Reshaping a minibinder against a NERD domain-containing protein

A phenylalanine on a strand lies in the middle of the site considered here, with nonpolar side chains to one side and charged and polar ones to the other. It belongs to the target, a NERD domain-containing protein from Pseudomonadota.

The target sequence, possibly one domain of the protein: MALLDEQLVEEWLNRQNFFTMRGIKCGVDEIDLLAIRPVPAGFECWHVEVQISYRPVGYIGGDTNARRRTPDELSAGVGQWVEKKFTSPRKIQRRNEILPGAQWRNFLVHAVLKDEAELSLMQALGVELIPYKQVLNDLCNDSKNKSSSVATGIIEMLNFLK

The starting design, an 88-residue minibinder: MSFKELLKEVEELVEKSKNSPVSEEVVDQLIDLLSKAYDAIKYPYTKAALKAIKKYLKDNKDDPENLKRYFDIALKFLENAVKELIKQ

Predicted complex (target, then binder):
């Protein structure tokens, strides 16, 4: 069963001419989304992970307890999280099996965050950031793109409630 | 098959599929076009992408809630890819 947030991100990608694949198994792990589209110089290849509402900042980089982390502990925790989500050997191998030789760009779709230090550390590790609010705003404002899907019905409901 | 002939077949399928439900026959037609494109295109990267898309369509034929979406975006991908090759 796909998460609703992943379906909305997928629709957002589809409207940008990406072909998308969801829930790609990597042993016990899973890639949320892979997206590919033709461009003049070849293919644009995105690996997209979706982490939005109940998991911002406080769970990235380790324990959410009251103890303050040192800069080294925070950096190590973010590094472990990025590896888990994007760069683990299993995920690298799986992406290469699907599209041999592809250069994958790593994207995190995130909620608007309270602690930008973790996001800055992710960017330093090559993760590109997409605010989930931007995804929702883009979907709601694109009145011409009415491809059928569960996501399209949800977008129409969101527009009705505005 | 030339890229222009391939594009013509792709665009015929685009037109055919605009206002109809996606049937197993129509999905099979797209799978056949992906195979023709795979055979006609020499670039390994493009061939790998077409193979991945074809496999994904086959693996998800039994997902009727999403089948039209998979079909539509795979068809659009193929159309765009062939158009880029014609420009070269």
């Amino acid at each position: 069963m796909a998460l609703l947030d992943e379906q909305l991100v997928e629709e957002w990608l589809n409207r940008q001419n990406f072909f998308t694949m969801r829930g790609i198994k990597c042993g016990v792990d899973e890639i949320d989304l892979l997206a590919i589209r033709p461009v003049p110089a070849g293919f644009e290849c995105w690996h997209v992970e979706v982490q939005i509402s109940y998991r911002p900042v406080g769970y990235i980089g380790g324990d959410t307890n009251a103890r303050r982390r040192t800069p080294d502990e925070l950096s190590a925790g973010v590094g472990q999280w990025v590896e888990k989500k994007f760069t683990s050997p299993r995920k690298i191998q799986r992406r290469n099996e699907i599209l041999p030789g592809a250069q994958w760009r790593n994207f995190l779709v995130h909620a608007v965050l309270k602690d930008e230090a973790e996001l800055s550390l992710m960017q330093a590790l090559g993760v590109e950031l997409i605010p989930y609010k931007q995804v929702l705003n883009d979907l709601c404002n694109d009145s011409k793109n009415k491809s059928s899907s569960v996501a399209t019905g949800i977008i129409e409901m969101l527009n009705f409630l505005k | 098959m030339s890229f222009k002939e391939l594009l013509k077949e792709v665009e015929e399928l685009v037109e055919k599929s605009k206002n109809s439900p996606v049937s197993e026959e129509v999905v099979d037609q797209l799978i056949d076009l992906l195979s023709k494109a795979y055979d006609a295109i020499k670039y390994p990267y493009t061939k790998a992408a077409l193979k991945a898309i074809k496999k994904y369509l086959k693996d998800n034929k039994d997902d009727p809630e999403n089948l039209k979406r998979y079909f539509d975006i795979a068809l659009k991908f193929l159309e765009n890819a062939v158009k880029e090759l014609i420009k070269q």

All structures and changes in binding come from computational prediction, not from laboratory measurement. The binder faces that phenylalanine, target F19, with helices 3 and 4. Each round makes one or more replacements in the best binder so far, called the baseline, and is judged against it.

Round 1 makes the replacement A48L in helix 3, which is predicted to weaken binding. The alanine only grazes target I98, L99 and P100, while the leucine rests against P100. Closer contact does not guarantee a gain, and here the contacts leave the loss unexplained.

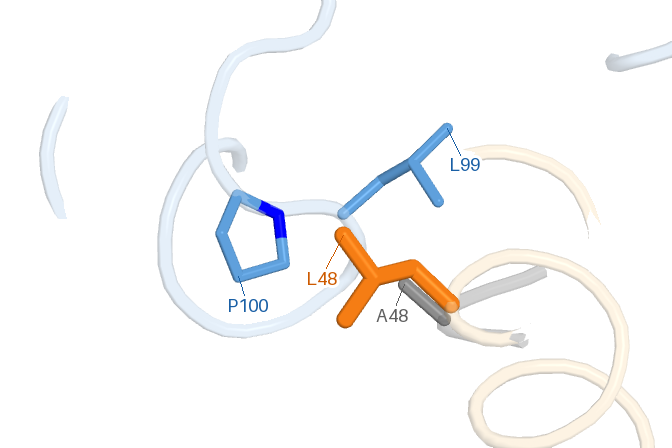
A48L beside target L99 and P100, with the old side chain in gray, the new one in orange and target residues in blue. Only one of the repeated predictions is pictured each time, with dashes for its possible hydrogen bonds; some don't hold up in repeat predictions, and the text doesn't count them.

In round 2, R69A in helix 4 comes out behind in the prediction. The arginine forms a salt bridge with target E10 and a hydrogen bond with N14, although it lies near the like-charged target R22. Alanine keeps no steady contact, and binder E84 also leaves target P40. The arginine's polar bonds appear to outweigh any repulsion.

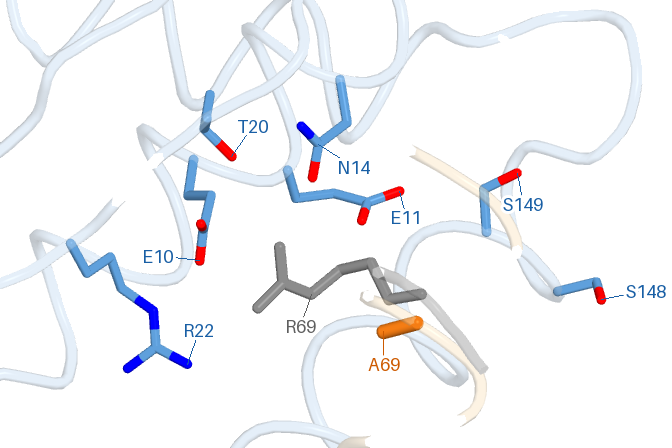
R69A with nearby target residues, including E10, N14 and R22.

Round 3 combines Y56F in helix 3 with K68M and E84D in helix 4, and predicted binding is reduced. Phenylalanine still lies against target F19 and M21 but lacks the tyrosine's hydrogen bond to the R22 backbone. Methionine gives up a faint contact with target S148, and the shorter aspartate leaves P40, only brushing P38 and V39. Binder Y45 gains contact with target P100. This round alone cannot apportion the loss.

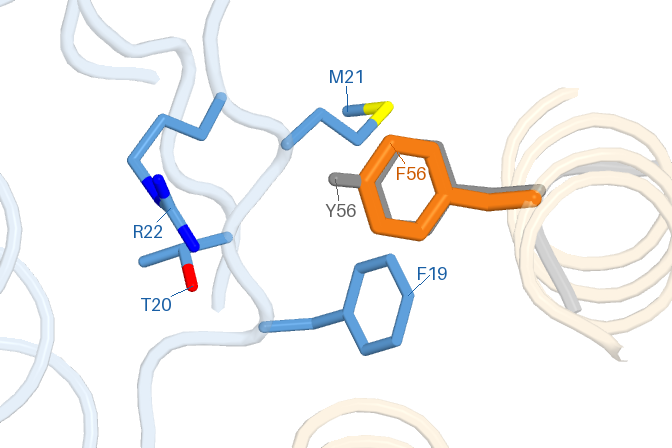
Y56F beside target F19, T20, M21 and R22.

Round 4 tries E84L, which is predicted to strengthen binding. Glutamate contacts only target P40, whereas leucine lies along P38, V39 and P40. This proline and valine stretch offers a carboxylate no charged partner, so a nonpolar side chain probably suits it better. E84L joins the baseline.

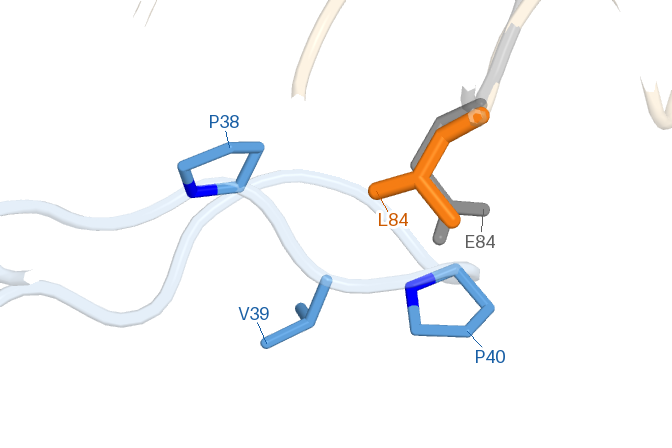
E84L beside target P38, V39 and P40.

F77L, in round 5, is predicted to destabilize the complex. From helix 4, the phenylalanine spans target F19, I36, R37, P38 and F43. Leucine no longer reaches F19 or R37, and binder Y45 loses its contact with target F43. This broad patch seems to need the reach of the ring as well as its hydrophobicity.

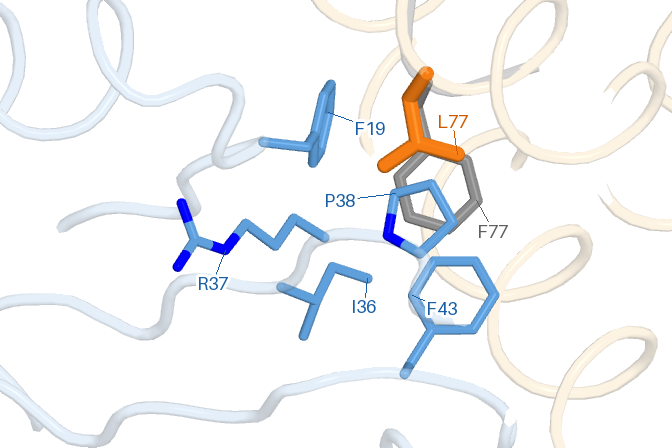
F77L among target F19, I36, R37, P38 and F43.

Round 6 brings A48E, I73V and A74L together and comes out far behind in the prediction. The new glutamate skims target E97, another acid. On helix 4, valine keeps the isoleucine's contacts with target N14 and F19, and leucine meets F19 as alanine does. Elsewhere, binder T46 loses target F43 and binder I53 loses target I36, while binder Y43 gains target F43. The helices may have shifted, but no single replacement can be blamed.

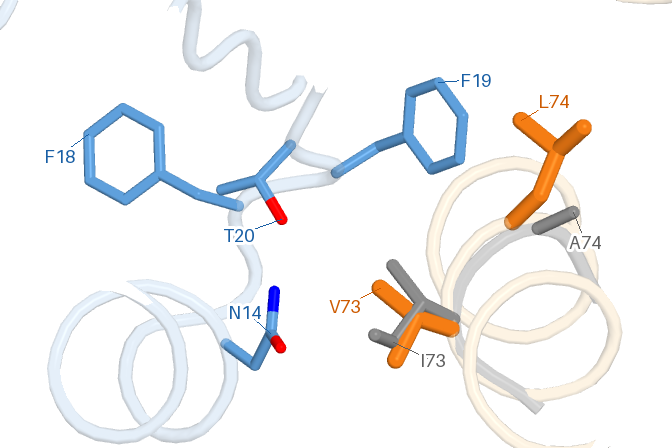
I73V and A74L beside target N14, F18, F19 and T20.

With A74E in round 7, predicted binding is sharply reduced. Alanine sits directly against target F19, and the glutamate variant cannot be placed with confidence. A larger, charged group plausibly fits poorly against the ring, though there are no reliable contacts to show it.

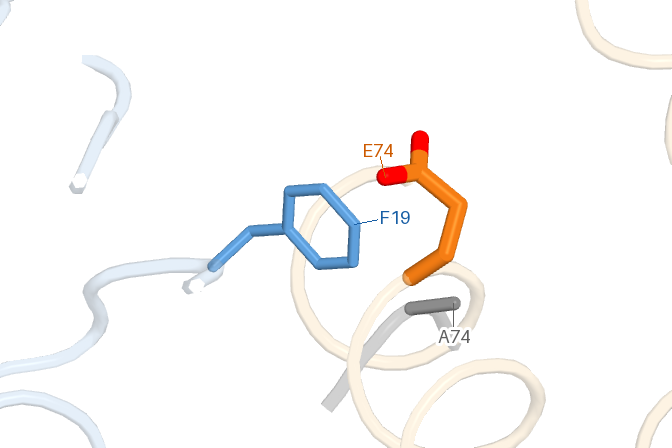
A74E with target F19.

Round 8 introduces Y45E, N80F and L84I, a set predicted to weaken binding. On helix 3, tyrosine leans on target F43 and G101, while glutamate hardly reaches F43. On helix 4, phenylalanine firms up the asparagine's light contacts with target N17 and P38, and isoleucine keeps the leucine's partners. Binder K76 also gains a hydrogen bond to target N17. Losing aromatic packing at position 45 may outweigh these additions, but that change is not tested alone.

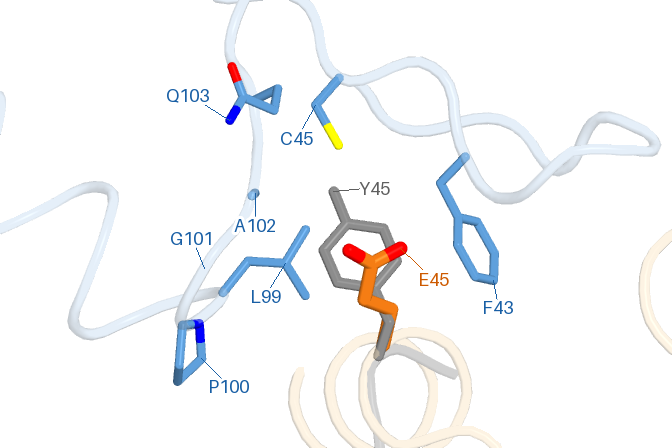
Y45E with nearby target residues, including F43, P100, G101 and A102.

In round 9, A74Y is predicted to destabilize the complex greatly. A bulky ring replaces the methyl group that touches target F19, and no dependable bound arrangement emerges. Aromatic rings often pair well, but there is probably no room for one here.

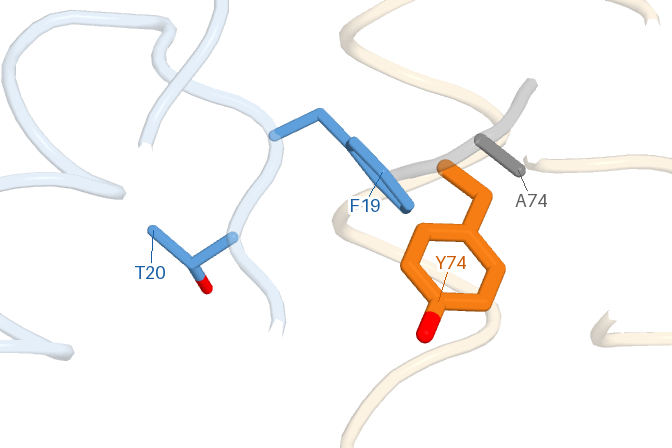
A74Y with target F19 and T20.

Round 10 tests R69D, which falls far behind in the prediction. The salt bridge to target E10 disappears, and aspartate settles against S149 instead. A new hydrogen bond from binder K76 to target N17 does not compensate. Since alanine costs less, putting negative charge near E10 likely adds repulsion to the loss of the bridge.

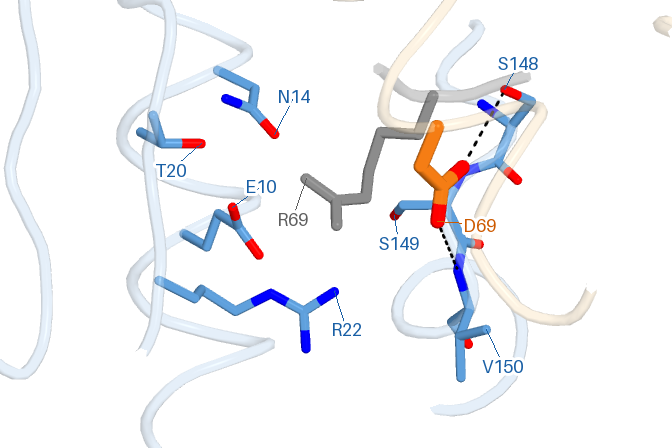
R69D with nearby target residues, including E10, N14, R22 and S149.

Round 11 makes Y56F alone, and predicted binding is reduced. Both rings contact target F19 and M21, but only tyrosine hydrogen-bonds to the backbone of R22. With its companions from round 3 absent, the result points to the hydroxyl group itself.

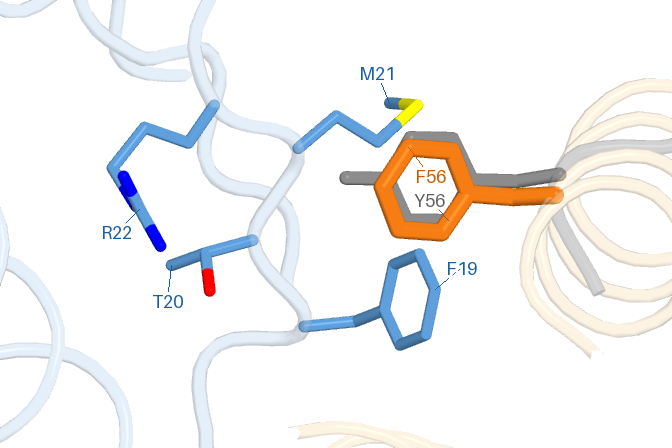
Y56F with target F19, T20, M21 and R22.

A74I, in round 12, is predicted to weaken binding severely. Isoleucine contacts target F19 just as alanine does, so the contacts alone do not explain the drop. However, charged, aromatic and aliphatic replacements here all fare very badly, which suggests that size is the shared problem.

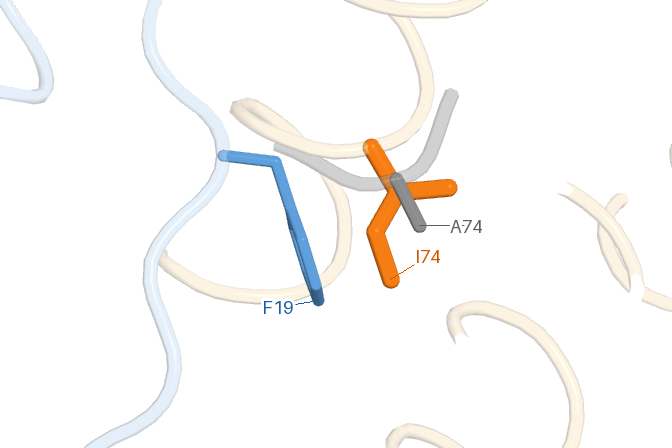
A74I beside target F19.

Round 13 makes I73N, which comes out ahead in the prediction. Asparagine preserves the isoleucine's packing against target N14 and F19 and adds a hydrogen bond to N14. At this border between nonpolar and polar surface, an amide apparently serves both neighbors. I73N is carried forward alongside E84L.

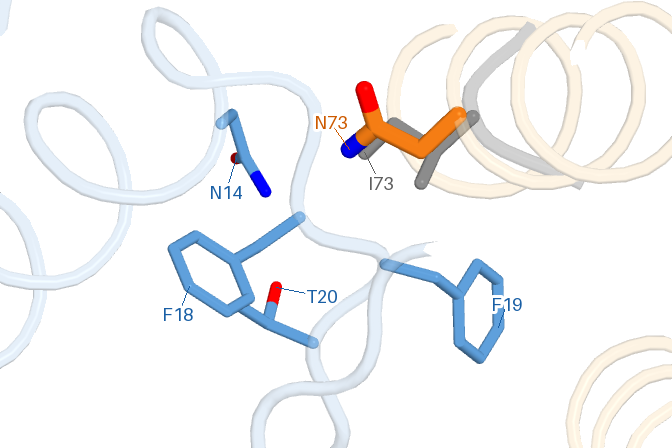
I73N beside target N14, F18, F19 and T20.

Round 14 combines I53V in helix 3 with Y70D and K76R in helix 4, and is predicted to stabilize the complex. Valine keeps contact with target F19 but gives up I36. Where tyrosine only grazes target F19 and R22, aspartate forms a salt bridge with R22, despite the nearby acid E10. Lysine scarcely meets target N17, whereas arginine lies against it and hydrogen-bonds to both N17 and the N14 backbone.

Around them, binder Y56 adds a hydrogen bond to target R22, binder N66 comes to rest on that same arginine, and binder R69 hydrogen-bonds to target N14. The richer polar network plausibly explains the gain, though no replacement can be credited separately. All three enter the baseline.

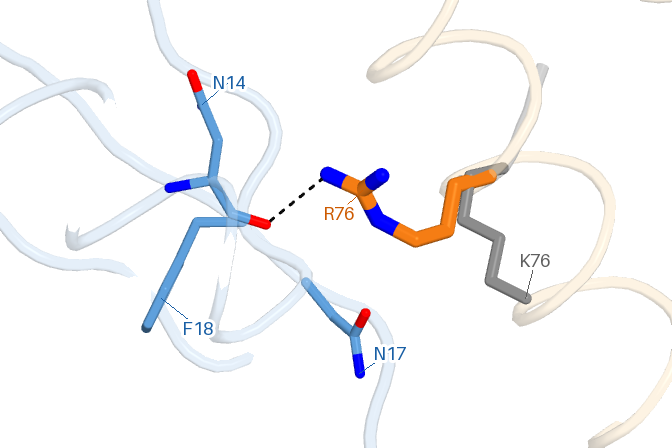
K76R beside target N14, N17 and F18.

In round 15, R69K leaves predicted binding essentially unchanged. Lysine retains the salt bridge to target E10 but loses the arginine's packing and hydrogen bond with N14. Read with the alanine and aspartate results, this suggests that positive charge is what matters most here. The baseline keeps R69.

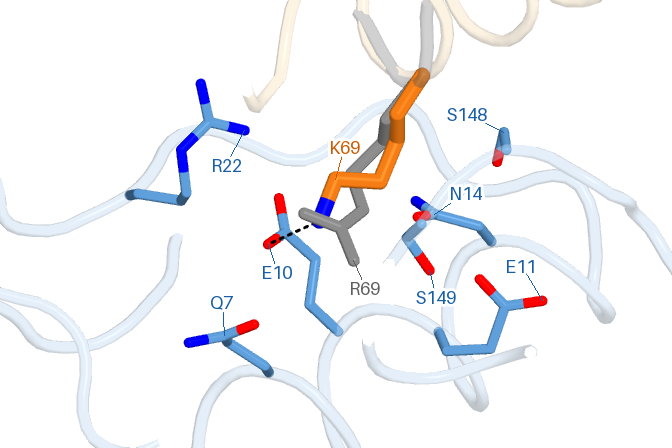
R69K with nearby target residues, including E10, N14 and R22.

The best design is the one from round 14, carrying I53V, Y70D, I73N, K76R and E84L. It comes out far ahead of the starting design in the prediction, and its interface is modelled with confidence.

Its sequence: MSFKELLKEVEELVEKSKNSPVSEEVVDQLIDLLSKAYDAIKYPYTKAALKAVKKYLKDNKDDPENLKRDFDNALRFLENAVKLLIKQ

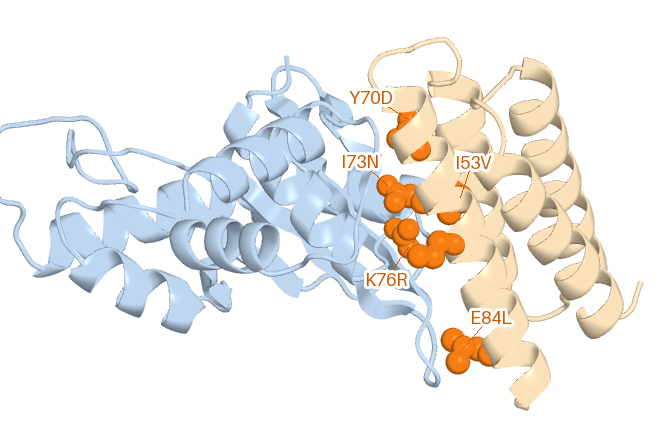
The whole final complex, with the target in pale blue, the binder in pale orange and side chains that differ from the start as orange spheres.

Against this target, the predictions favor a nonpolar center with a polar flank. In the center, binder position 77 does better with an aromatic ring spanning target F19 to F43, position 74 with a small alanine against F19, and position 84 with leucine along target P38 to P40. Tyrosine at binder position 56 supplies both packing and a hydrogen bond to the target R22 backbone. Keeping binder Y45 against target F43 also seems prudent, on less direct evidence.

On the flank, the predictions favor arginine or lysine at binder position 69 facing target E10, and asparagine at 73 facing target N14. Binder D70 and R76, which reach target R22 and N17 respectively, are supported as a set with V53. The changes to avoid most are added bulk at binder position 74 and negative charge at 69, followed by alanine at 69, leucine at 48 or 77, and loss of the hydroxyl at 56.